Antibody Fv replacements against a DUF433 domain-containing protein

The target is a DUF433 domain-containing protein from Hyphomicrobiales: MGVDDVLSQDAAIMSGAVVFRGTRVPVSALFAYLGAGDSLDEFLLDFPTVEREQAETAIRLAGEDLERLVDKRAA

The starting Fv, numbered sequentially along each chain: VH: QVQLQQSGAELARPGASVKLSCKASGYTSKAYTINWVKQRTGQGLEWIGEIYPHLGLIYYNEKFKGKATLTADKSSSTAYMQLSSLTSEDSAVYFCTRHSSIEPTSPTYHDYWGQGTLVTVSA VL: QAVVTQESALTTSPGETVTLTCRSSTGAVTTSNGANWVQEKPDHLFTGLIGGTSNRLPGVPARFSGSLIGDKAALTITGAQTEDEAIYFCALLYGNEWVFGGGTKLTVL

Here is the predicted structure of the unmutated complex.
Amino acid sequence: MGVDDVLSQDAAIMSGAVVFRGTRVPVSALFAYLGAGDSLDEFLLDFPTVEREQAETAIRLAGEDLERLVDKRAA
Amino acid sequence: QVQLQQSGAELARPGASVKLSCKASGYTSKAYTINWVKQRTGQGLEWIGEIYPHLGLIYYNEKFKGKATLTADKSSSTAYMQLSSLTSEDSAVYFCTRHSSIEPTSPTYHDYWGQGTLVTVSA
Amino acid sequence: QAVVTQESALTTSPGETVTLTCRSSTGAVTTSNGANWVQEKPDHLFTGLIGGTSNRLPGVPARFSGSLIGDKAALTITGAQTEDEAIYFCALLYGNEWVFGGGTKLTVL
Repeated sequence: MGVDDVLSQDAAIMSGAVVFRGTRVPVSALFAYLGAGDSLDEFLLDFPTVEREQAETAIRLAGEDLERLVDKRAA
Repeated sequence: QVQLQQSGAELARPGASVKLSCKASGYTSKAYTINWVKQRTGQGLEWIGEIYPHLGLIYYNEKFKGKATLTADKSSSTAYMQLSSLTSEDSAVYFCTRHSSIEPTSPTYHDYWGQGTLVTVSA
Repeated sequence: QAVVTQESALTTSPGETVTLTCRSSTGAVTTSNGANWVQEKPDHLFTGLIGGTSNRLPGVPARFSGSLIGDKAALTITGAQTEDEAIYFCALLYGNEWVFGGGTKLTVL
């Protein structure tokens, strides 16, 4: 499951914020929750239009992307 | 039961600033927003902007960028709006509202209104 | 820049059904516009009625309903009562910005 399956961007939705596909929930809201020490379960209860698989995939993709950024610079 | 208590009426001179407050009680969720709305006599309602206290997100109506500044104190459940460089056009009643979700299509979406704060700017 | 248009005034009688409309200058109103309806009574008393096009807020009487009719959002009062005499505003969401209509003064004779 790739980024285009879980995220979308449309100027008519949240002023072009990157959101979970099919919702108005910014992907940044997930990371604001996690960064504040809130759980994924807590996030999903507060944003019920986001599917668990979407959120879990976003976390995985973000981690992989961070690793790629470090690998690229170390080369 | 959600209740919104706004600060008292303000009398100000042109060029001054005022800071309005909106204290919420009865909240149990972090996933709420506070909106501000302006009502001038005979002019209807204008949406000023929205703040998401837990997310640190703030959105403004383009007409009010530079005029209004939204802030919030999560620990006291209080939202603030500062109006700067006041003119007679800023004389109005200002309302805060609380929305239960950032998704207006959500089946649990609802809003509560504060009682309003009268701001009078006199020469 | 979007303009939201409402009837300036409507008159109805107790027991009648009345429908207030909310038109968008940009085209048909859809559920993406999240139509909100609020009631204003004297001394700036605002009460939310409908959110998300059709979701009646807790405590709002069942006679109030929201829908899309044709290209417009609509607030229907089924069996109007004298206490429903008020000004009714709709608001539509465009991107992240809400735009209010001019309000409809409902008179119940």

All structures and binding outcomes here are computational predictions, and none has been measured.

The first trial changed heavy-chain leucine 55 to tyrosine and isoleucine 102 to leucine, and predicted affinity fell. Leu55 in CDR-H2 had rested on target Ala29, and Ile102 in CDR-H3 on target Phe47. The variant could not be placed reliably, leaving the cause unclear, and the starting design remained the current lead.

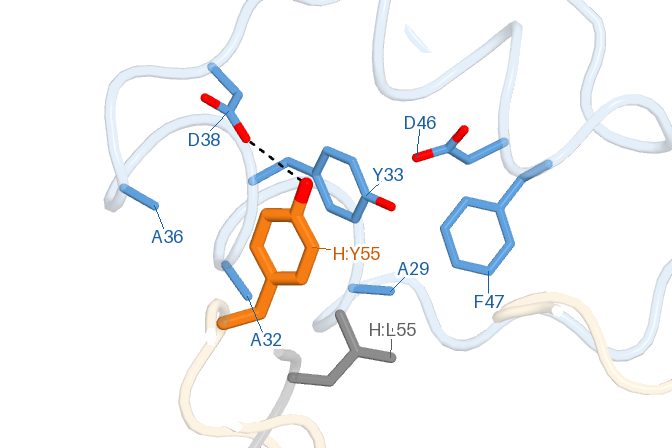
Heavy-chain leucine 55 to tyrosine near target Ala29, Tyr33 and Phe47, with the old side chain gray, the new one orange and target residues blue. In every panel, a dashed line is a polar contact in that particular model; the description keeps to bonds found in a majority of the models.

Replacing heavy-chain histidine 54 with tyrosine and light-chain leucine 93 with methionine gave a predicted gain. Tyr54, another aromatic hydrogen-bond donor, preserved the histidine's packing on target Tyr33 and bond to Asp38. Met93 in CDR-L3 lay against target Arg24, as leucine had. These contacts did not explain the gain, but both replacements were kept.

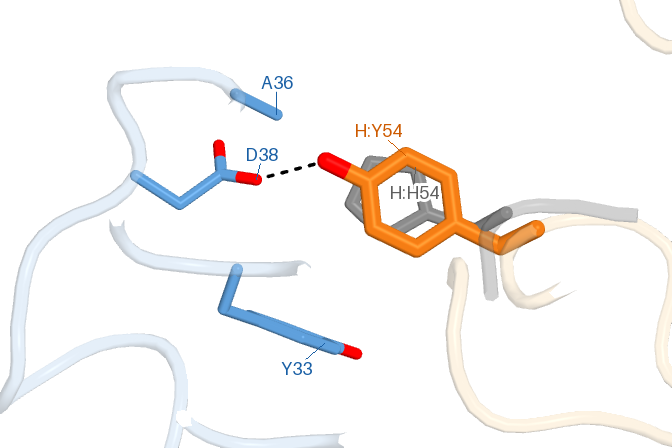
Heavy-chain histidine 54 to tyrosine beside target Tyr33, Ala36 and Asp38.

Next came heavy-chain threonine 33 to serine, with light-chain methionine 93 back to leucine. The modelled interface improved, and this became the current lead. Neither residue at CDR-H1 position 33 touched the target consistently, and Leu93 only grazed target Arg24. Heavy-chain Leu55 reached target Phe47 while heavy-chain Ala31 left Asp46, suggesting a small shift in fit.

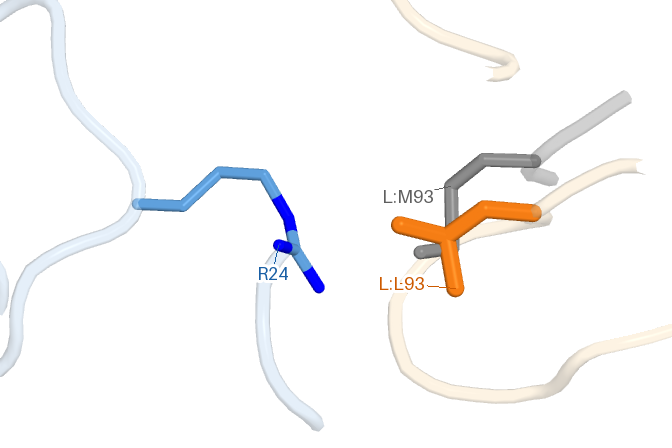
Light-chain methionine 93 to leucine beside target Arg24.

Heavy-chain alanine 31 to isoleucine and tyrosine 59 to leucine brought a large predicted loss. Ile31 added target Asp46 to the alanine's contact with Phe47. In CDR-H2, Leu59 kept target Met14 but lost Ser15. Crowding at 31 or removal of the ring at 59 could have been responsible.

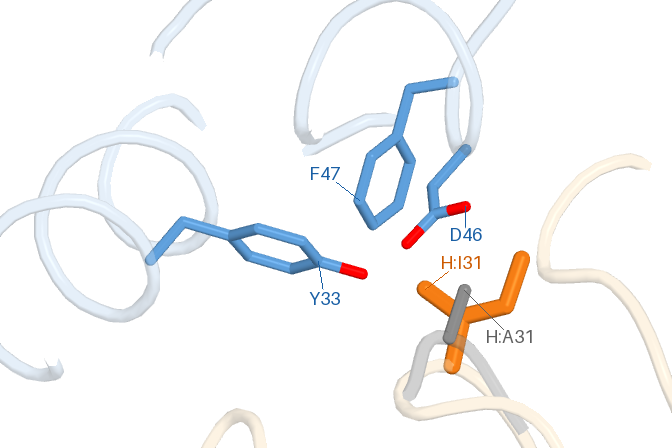
Heavy-chain alanine 31 to isoleucine near target Tyr33, Asp46 and Phe47.

Heavy-chain leucine 55 to tyrosine, now paired with proline 104 to glutamate, was predicted to impair binding severely. Leu55 had contacted target Ala29, Tyr33 and Phe47, and Pro104 had lain against Arg24. Again no dependable binding orientation emerged. Tyrosine may suit that hydrophobic patch poorly, though losing proline could also have loosened CDR-H3.

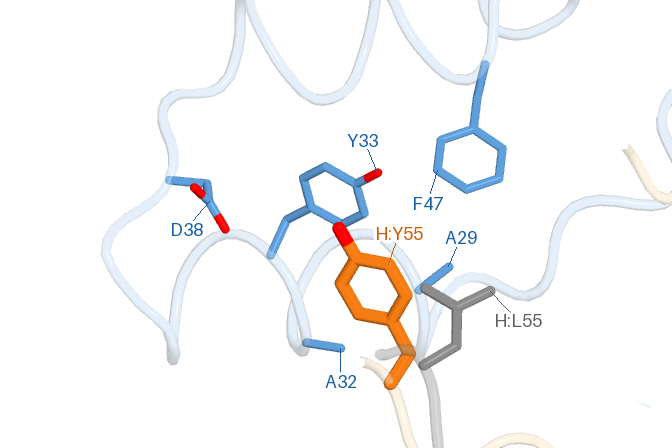
Heavy-chain leucine 55 to tyrosine, overlaid on the earlier design's pose, near target Ala29, Tyr33 and Phe47.

With heavy-chain serine 100 to asparagine and tyrosine 109 to alanine, predicted affinity rose. Neither original CDR-H3 residue had a stable target contact, nor did Ala109, but the longer Asn100 hydrogen-bonded to the backbone of target Asp46. Heavy-chain Ser29 also bonded to Asp46, and Ala31 gained a backbone bond to target Tyr33, while heavy-chain Tyr54 lost Tyr33 and Asp38. The new bonds plausibly outweighed the losses, and both replacements were carried forward.

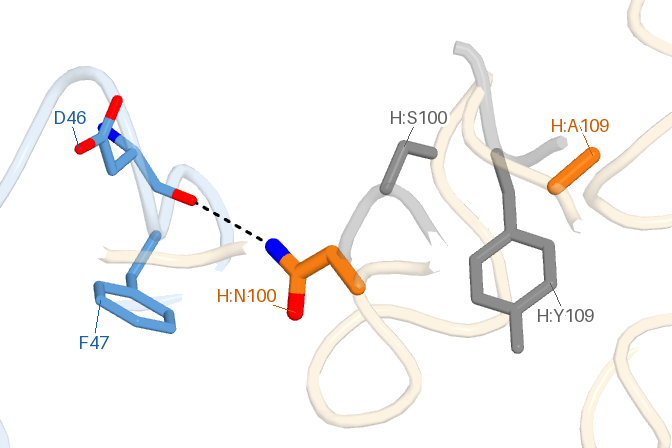
Heavy-chain serine 100 to asparagine and tyrosine 109 to alanine, with target Asp46 and Phe47.

Predicted affinity dropped sharply with heavy-chain serine 29 to alanine and glutamate 103 to lysine. Alanine lacked the hydroxyl that had bonded to target Asp46. Glu103 had packed against target Phe47, Pro48 and Thr49 and hydrogen-bonded to Thr49, including its backbone. Lysine, whose side chain cannot accept such bonds, merely brushed Asp46.

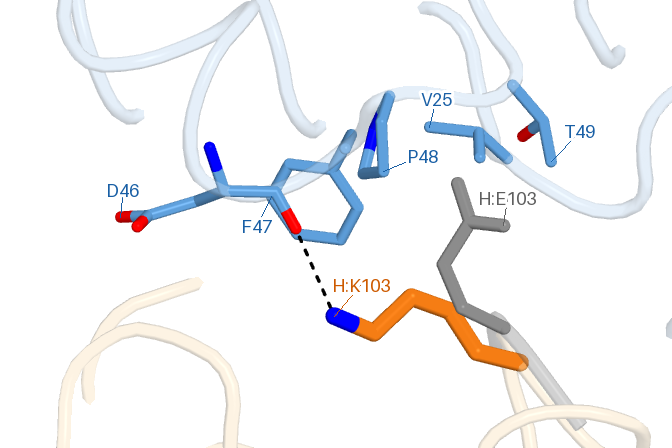
Heavy-chain glutamate 103 to lysine near target Asp46, Phe47, Pro48 and Thr49.

Heavy-chain serine 101 to aspartate and isoleucine 102 to valine were expected to hurt considerably. Both positions had bonded through their backbones to target Arg24. Asp101 still did, but Val102 lost that bond and the contact with target Pro26, retaining Val25 and Phe47. The shorter side chain probably filled this hydrophobic surface less well.

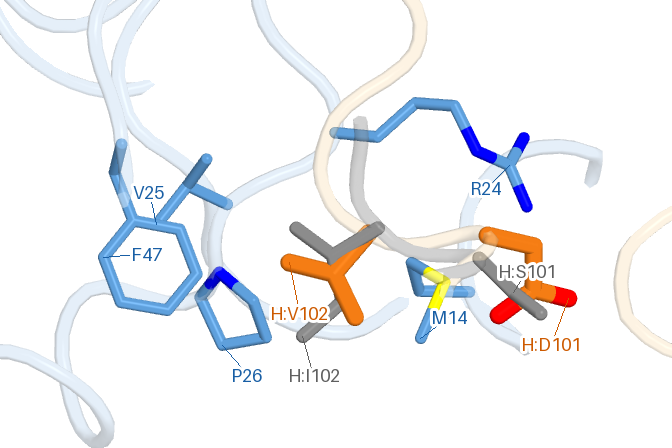
Heavy-chain serine 101 to aspartate and isoleucine 102 to valine, with target Arg24, Val25, Pro26 and Phe47.

For heavy-chain isoleucine 102 to aspartate with light-chain asparagine 96 to tyrosine, the predicted loss was large. The complex could not be modelled with confidence. Aspartate would put a charge against target Val25, Pro26 and Phe47, while tyrosine would add bulk where Asn96 had touched target Met14 and bonded to Ser15.

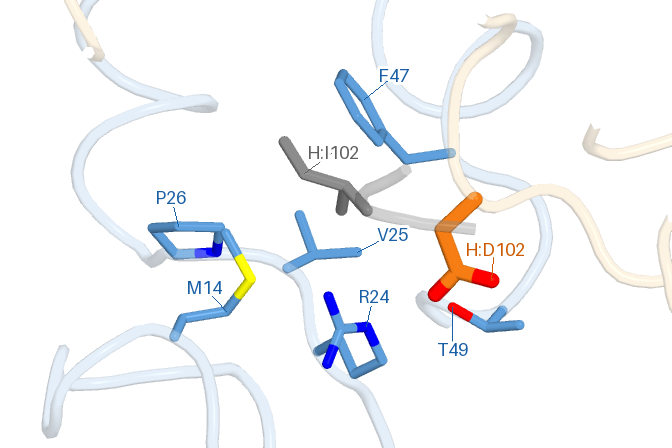
Heavy-chain isoleucine 102 to aspartate, overlaid on the earlier design's pose, near target Val25, Pro26 and Phe47.

The modelled interface deteriorated with heavy-chain tyrosine 59 to phenylalanine and asparagine 100 to histidine. Phe59 kept target Met14 and added Ser15, but His100 had no lasting contact. Target Asp46 lost its bonds to both heavy-chain Asn100 and Ser29, a likely cost.

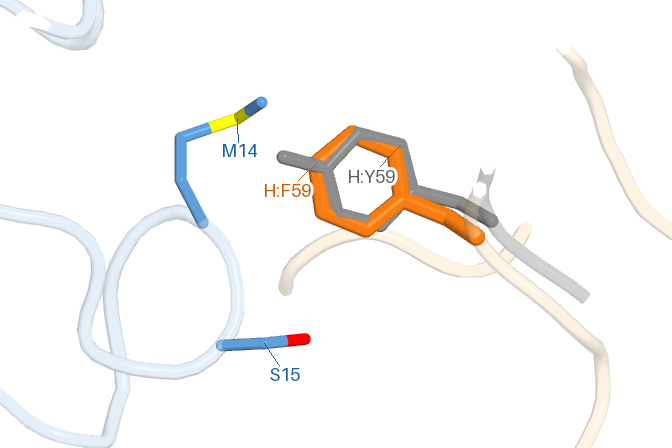
Heavy-chain tyrosine 59 to phenylalanine beside target Met14 and Ser15.

Heavy-chain lysine 30 to serine, also with tyrosine 59 to phenylalanine, lowered predicted affinity steeply. Ser30 in CDR-H1 still touched target Tyr33 but, being short and neutral, gave up the salt bridge to Asp38. Phe59 stayed on target Met14, making the lost charge pair the more visible explanation.

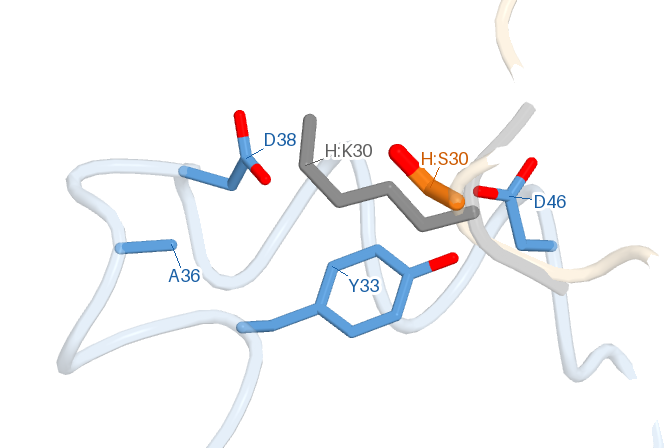
Heavy-chain lysine 30 to serine near target Tyr33, Ala36 and Asp38.

Changing heavy-chain leucine 55 to glutamine and light-chain glycine 95 to alanine produced a major predicted loss. Polar Gln55 kept target Ala29 but lost Tyr33. Ala95 retained the glycine's backbone bond to target Arg24 and added packing on Ala12. Bonds from heavy-chain Ser29, Ala31 and Ile102 disappeared, so either replacement may have shifted the Fv.

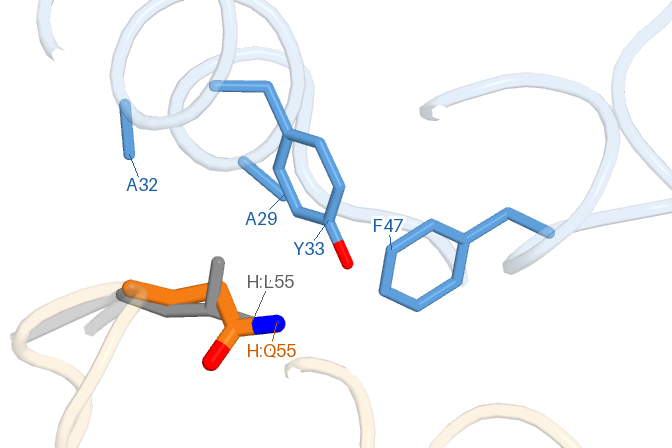
Heavy-chain leucine 55 to glutamine near target Ala29, Tyr33 and Phe47.

Heavy-chain leucine 55 to phenylalanine and tyrosine 59 to asparagine were predicted to weaken binding. Phe55 held target Ala29 but not Tyr33. Asn59 traded packing on target Met14 for a hydrogen bond to Ser15, and heavy-chain Tyr52 picked up Met14, apparently without compensating.

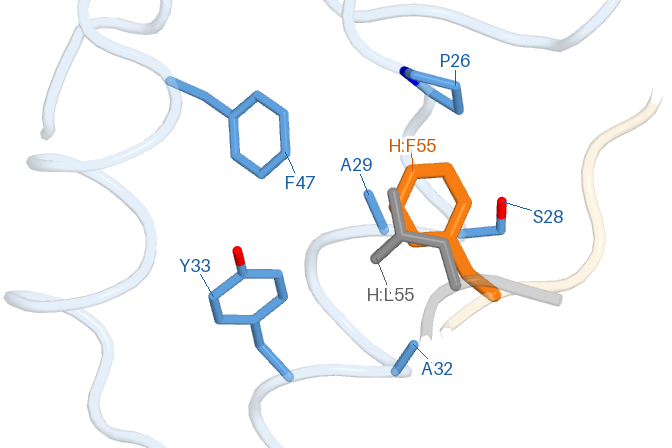
Heavy-chain leucine 55 to phenylalanine near target Ala29, Ala32, Tyr33 and Phe47.

When heavy-chain leucine 55 to phenylalanine came with tyrosine 54 to phenylalanine, predicted affinity was essentially unchanged. Either ring at 54 only skimmed target Ala32, while Phe55 extended leucine's contacts with Ala29 and Tyr33 to Ala32 and Phe47. A nonpolar ring therefore seemed tolerable at 55, hinting that Asn59 had been the previous trial's liability. The current lead stayed.

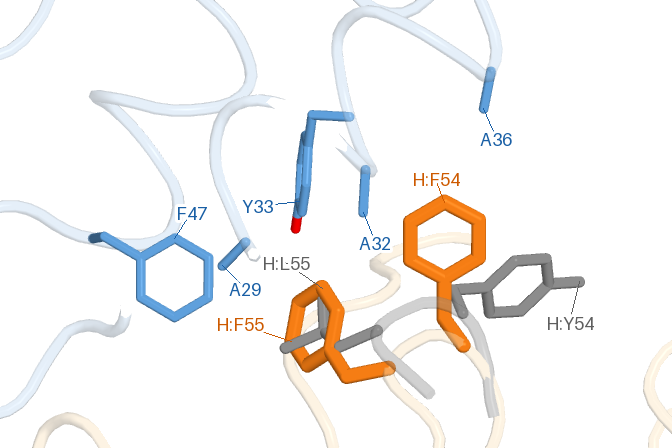
Heavy-chain tyrosine 54 and leucine 55 to phenylalanine, with target Ala29, Ala32, Tyr33 and Phe47.

A large predicted loss followed heavy-chain leucine 57 to valine and tyrosine 59 to isoleucine. Position 57 stayed marginal, near target Pro26, and Ile59 still met Met14. Light-chain Asn96 gained bonds to the target backbone, but heavy-chain Ser29 lost Asp46 and Glu103 lost the Thr49 backbone. The Fv may have settled differently.

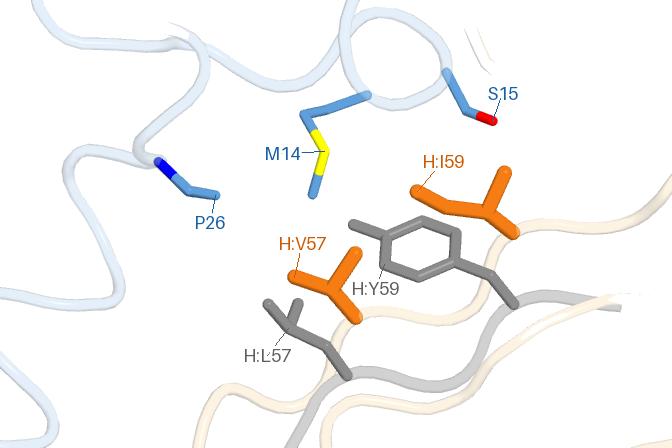
Heavy-chain leucine 57 to valine and tyrosine 59 to isoleucine, with target Met14, Ser15 and Pro26.

Heavy-chain serine 101 to aspartate with light-chain asparagine 96 to valine was expected to hurt. Asp101 preserved the backbone bond to target Arg24. Val96 kept target Met14 but had no polar side chain for Ser15. As in the earlier Asp101 trial, bonds from heavy-chain Ser29 and Ala31 vanished, so the aspartate may have contributed.

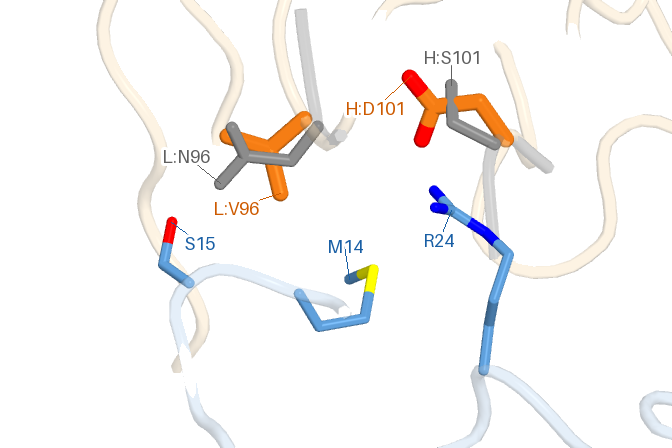
Heavy-chain serine 101 to aspartate and light-chain asparagine 96 to valine, with target Met14, Ser15 and Arg24.

Heavy-chain threonine 105 to asparagine and histidine 110 to phenylalanine were predicted to improve binding and entered the current lead. Neither position contacted the target steadily, before or after. An effect on CDR-H3 shape was possible, but the contacts offered no explanation.

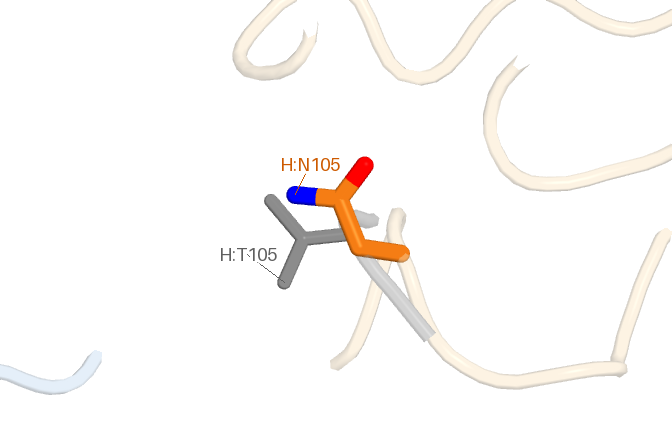
Heavy-chain threonine 105 to asparagine, with no target residue close enough to draw.

Heavy-chain lysine 30 to asparagine and serine 101 to tyrosine made the modelled interface deteriorate badly. Asn30 retained target Tyr33 but lost Ala36 and the Asp38 salt bridge. Tyr101 lost the backbone bond to target Arg24, perhaps because its bulk displaced the loop, and heavy-chain Ser29 and Asn100 both released target Asp46.

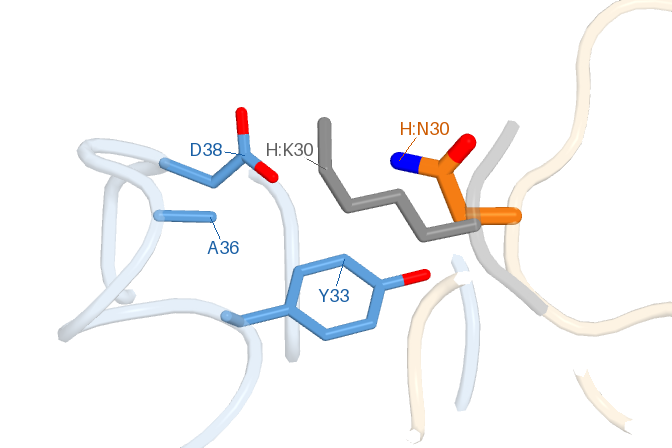
Heavy-chain lysine 30 to asparagine near target Tyr33, Ala36 and Asp38.

The best design overall carried heavy-chain Ser33, Tyr54, Asn100, Asn105, Ala109 and Phe110 with the original light chain. Its interface was modelled confidently, and its predicted binding was far better than at the start.

Its sequence: VH: QVQLQQSGAELARPGASVKLSCKASGYTSKAYSINWVKQRTGQGLEWIGEIYPYLGLIYYNEKFKGKATLTADKSSSTAYMQLSSLTSEDSAVYFCTRHNSIEPNSPTAFDYWGQGTLVTVSA VL: QAVVTQESALTTSPGETVTLTCRSSTGAVTTSNGANWVQEKPDHLFTGLIGGTSNRLPGVPARFSGSLIGDKAALTITGAQTEDEAIYFCALLYGNEWVFGGGTKLTVL

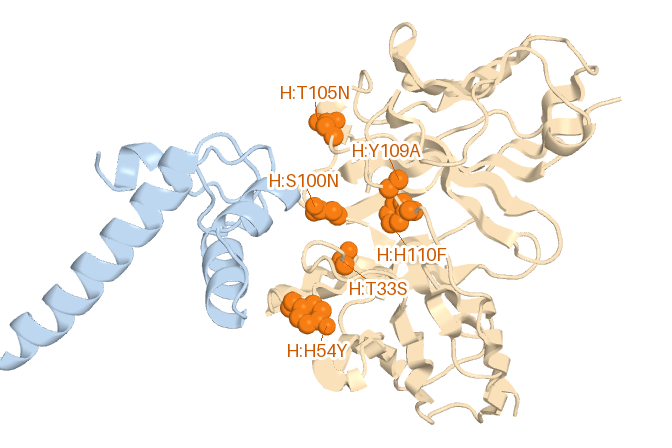
The final complex, with the target pale blue, the binder pale orange and side chains that differ from the start as orange spheres.

Since replacements came in pairs, individual preferences remained inferences. On the heavy chain, the predictions favored positively charged Lys30 opposite target Asp38, small Ala31 beside Asp46 and Phe47, and hydrogen-bonding Ser29 and Asn100 at Asp46. They favored hydrophobic Ile102 across target Val25, Pro26 and Phe47, the Glu103 carboxylate at Thr49, leucine or possibly phenylalanine at 55 against Ala29 and Tyr33, and Tyr59 on Met14. Target Arg24 was held by Pro104 packing and the backbones of Ser101, Ile102 and light-chain Gly95, while polar light-chain Asn96 bonded to target Ser15.

The predictions argued against short neutral residues at heavy-chain 30, tyrosine or glutamine at 55, nonaromatic residues at 59, aspartate or tyrosine at 101, shrinking or charging 102, and reversing the charge at 103. Added contacts generally did not make up for disturbing these positions.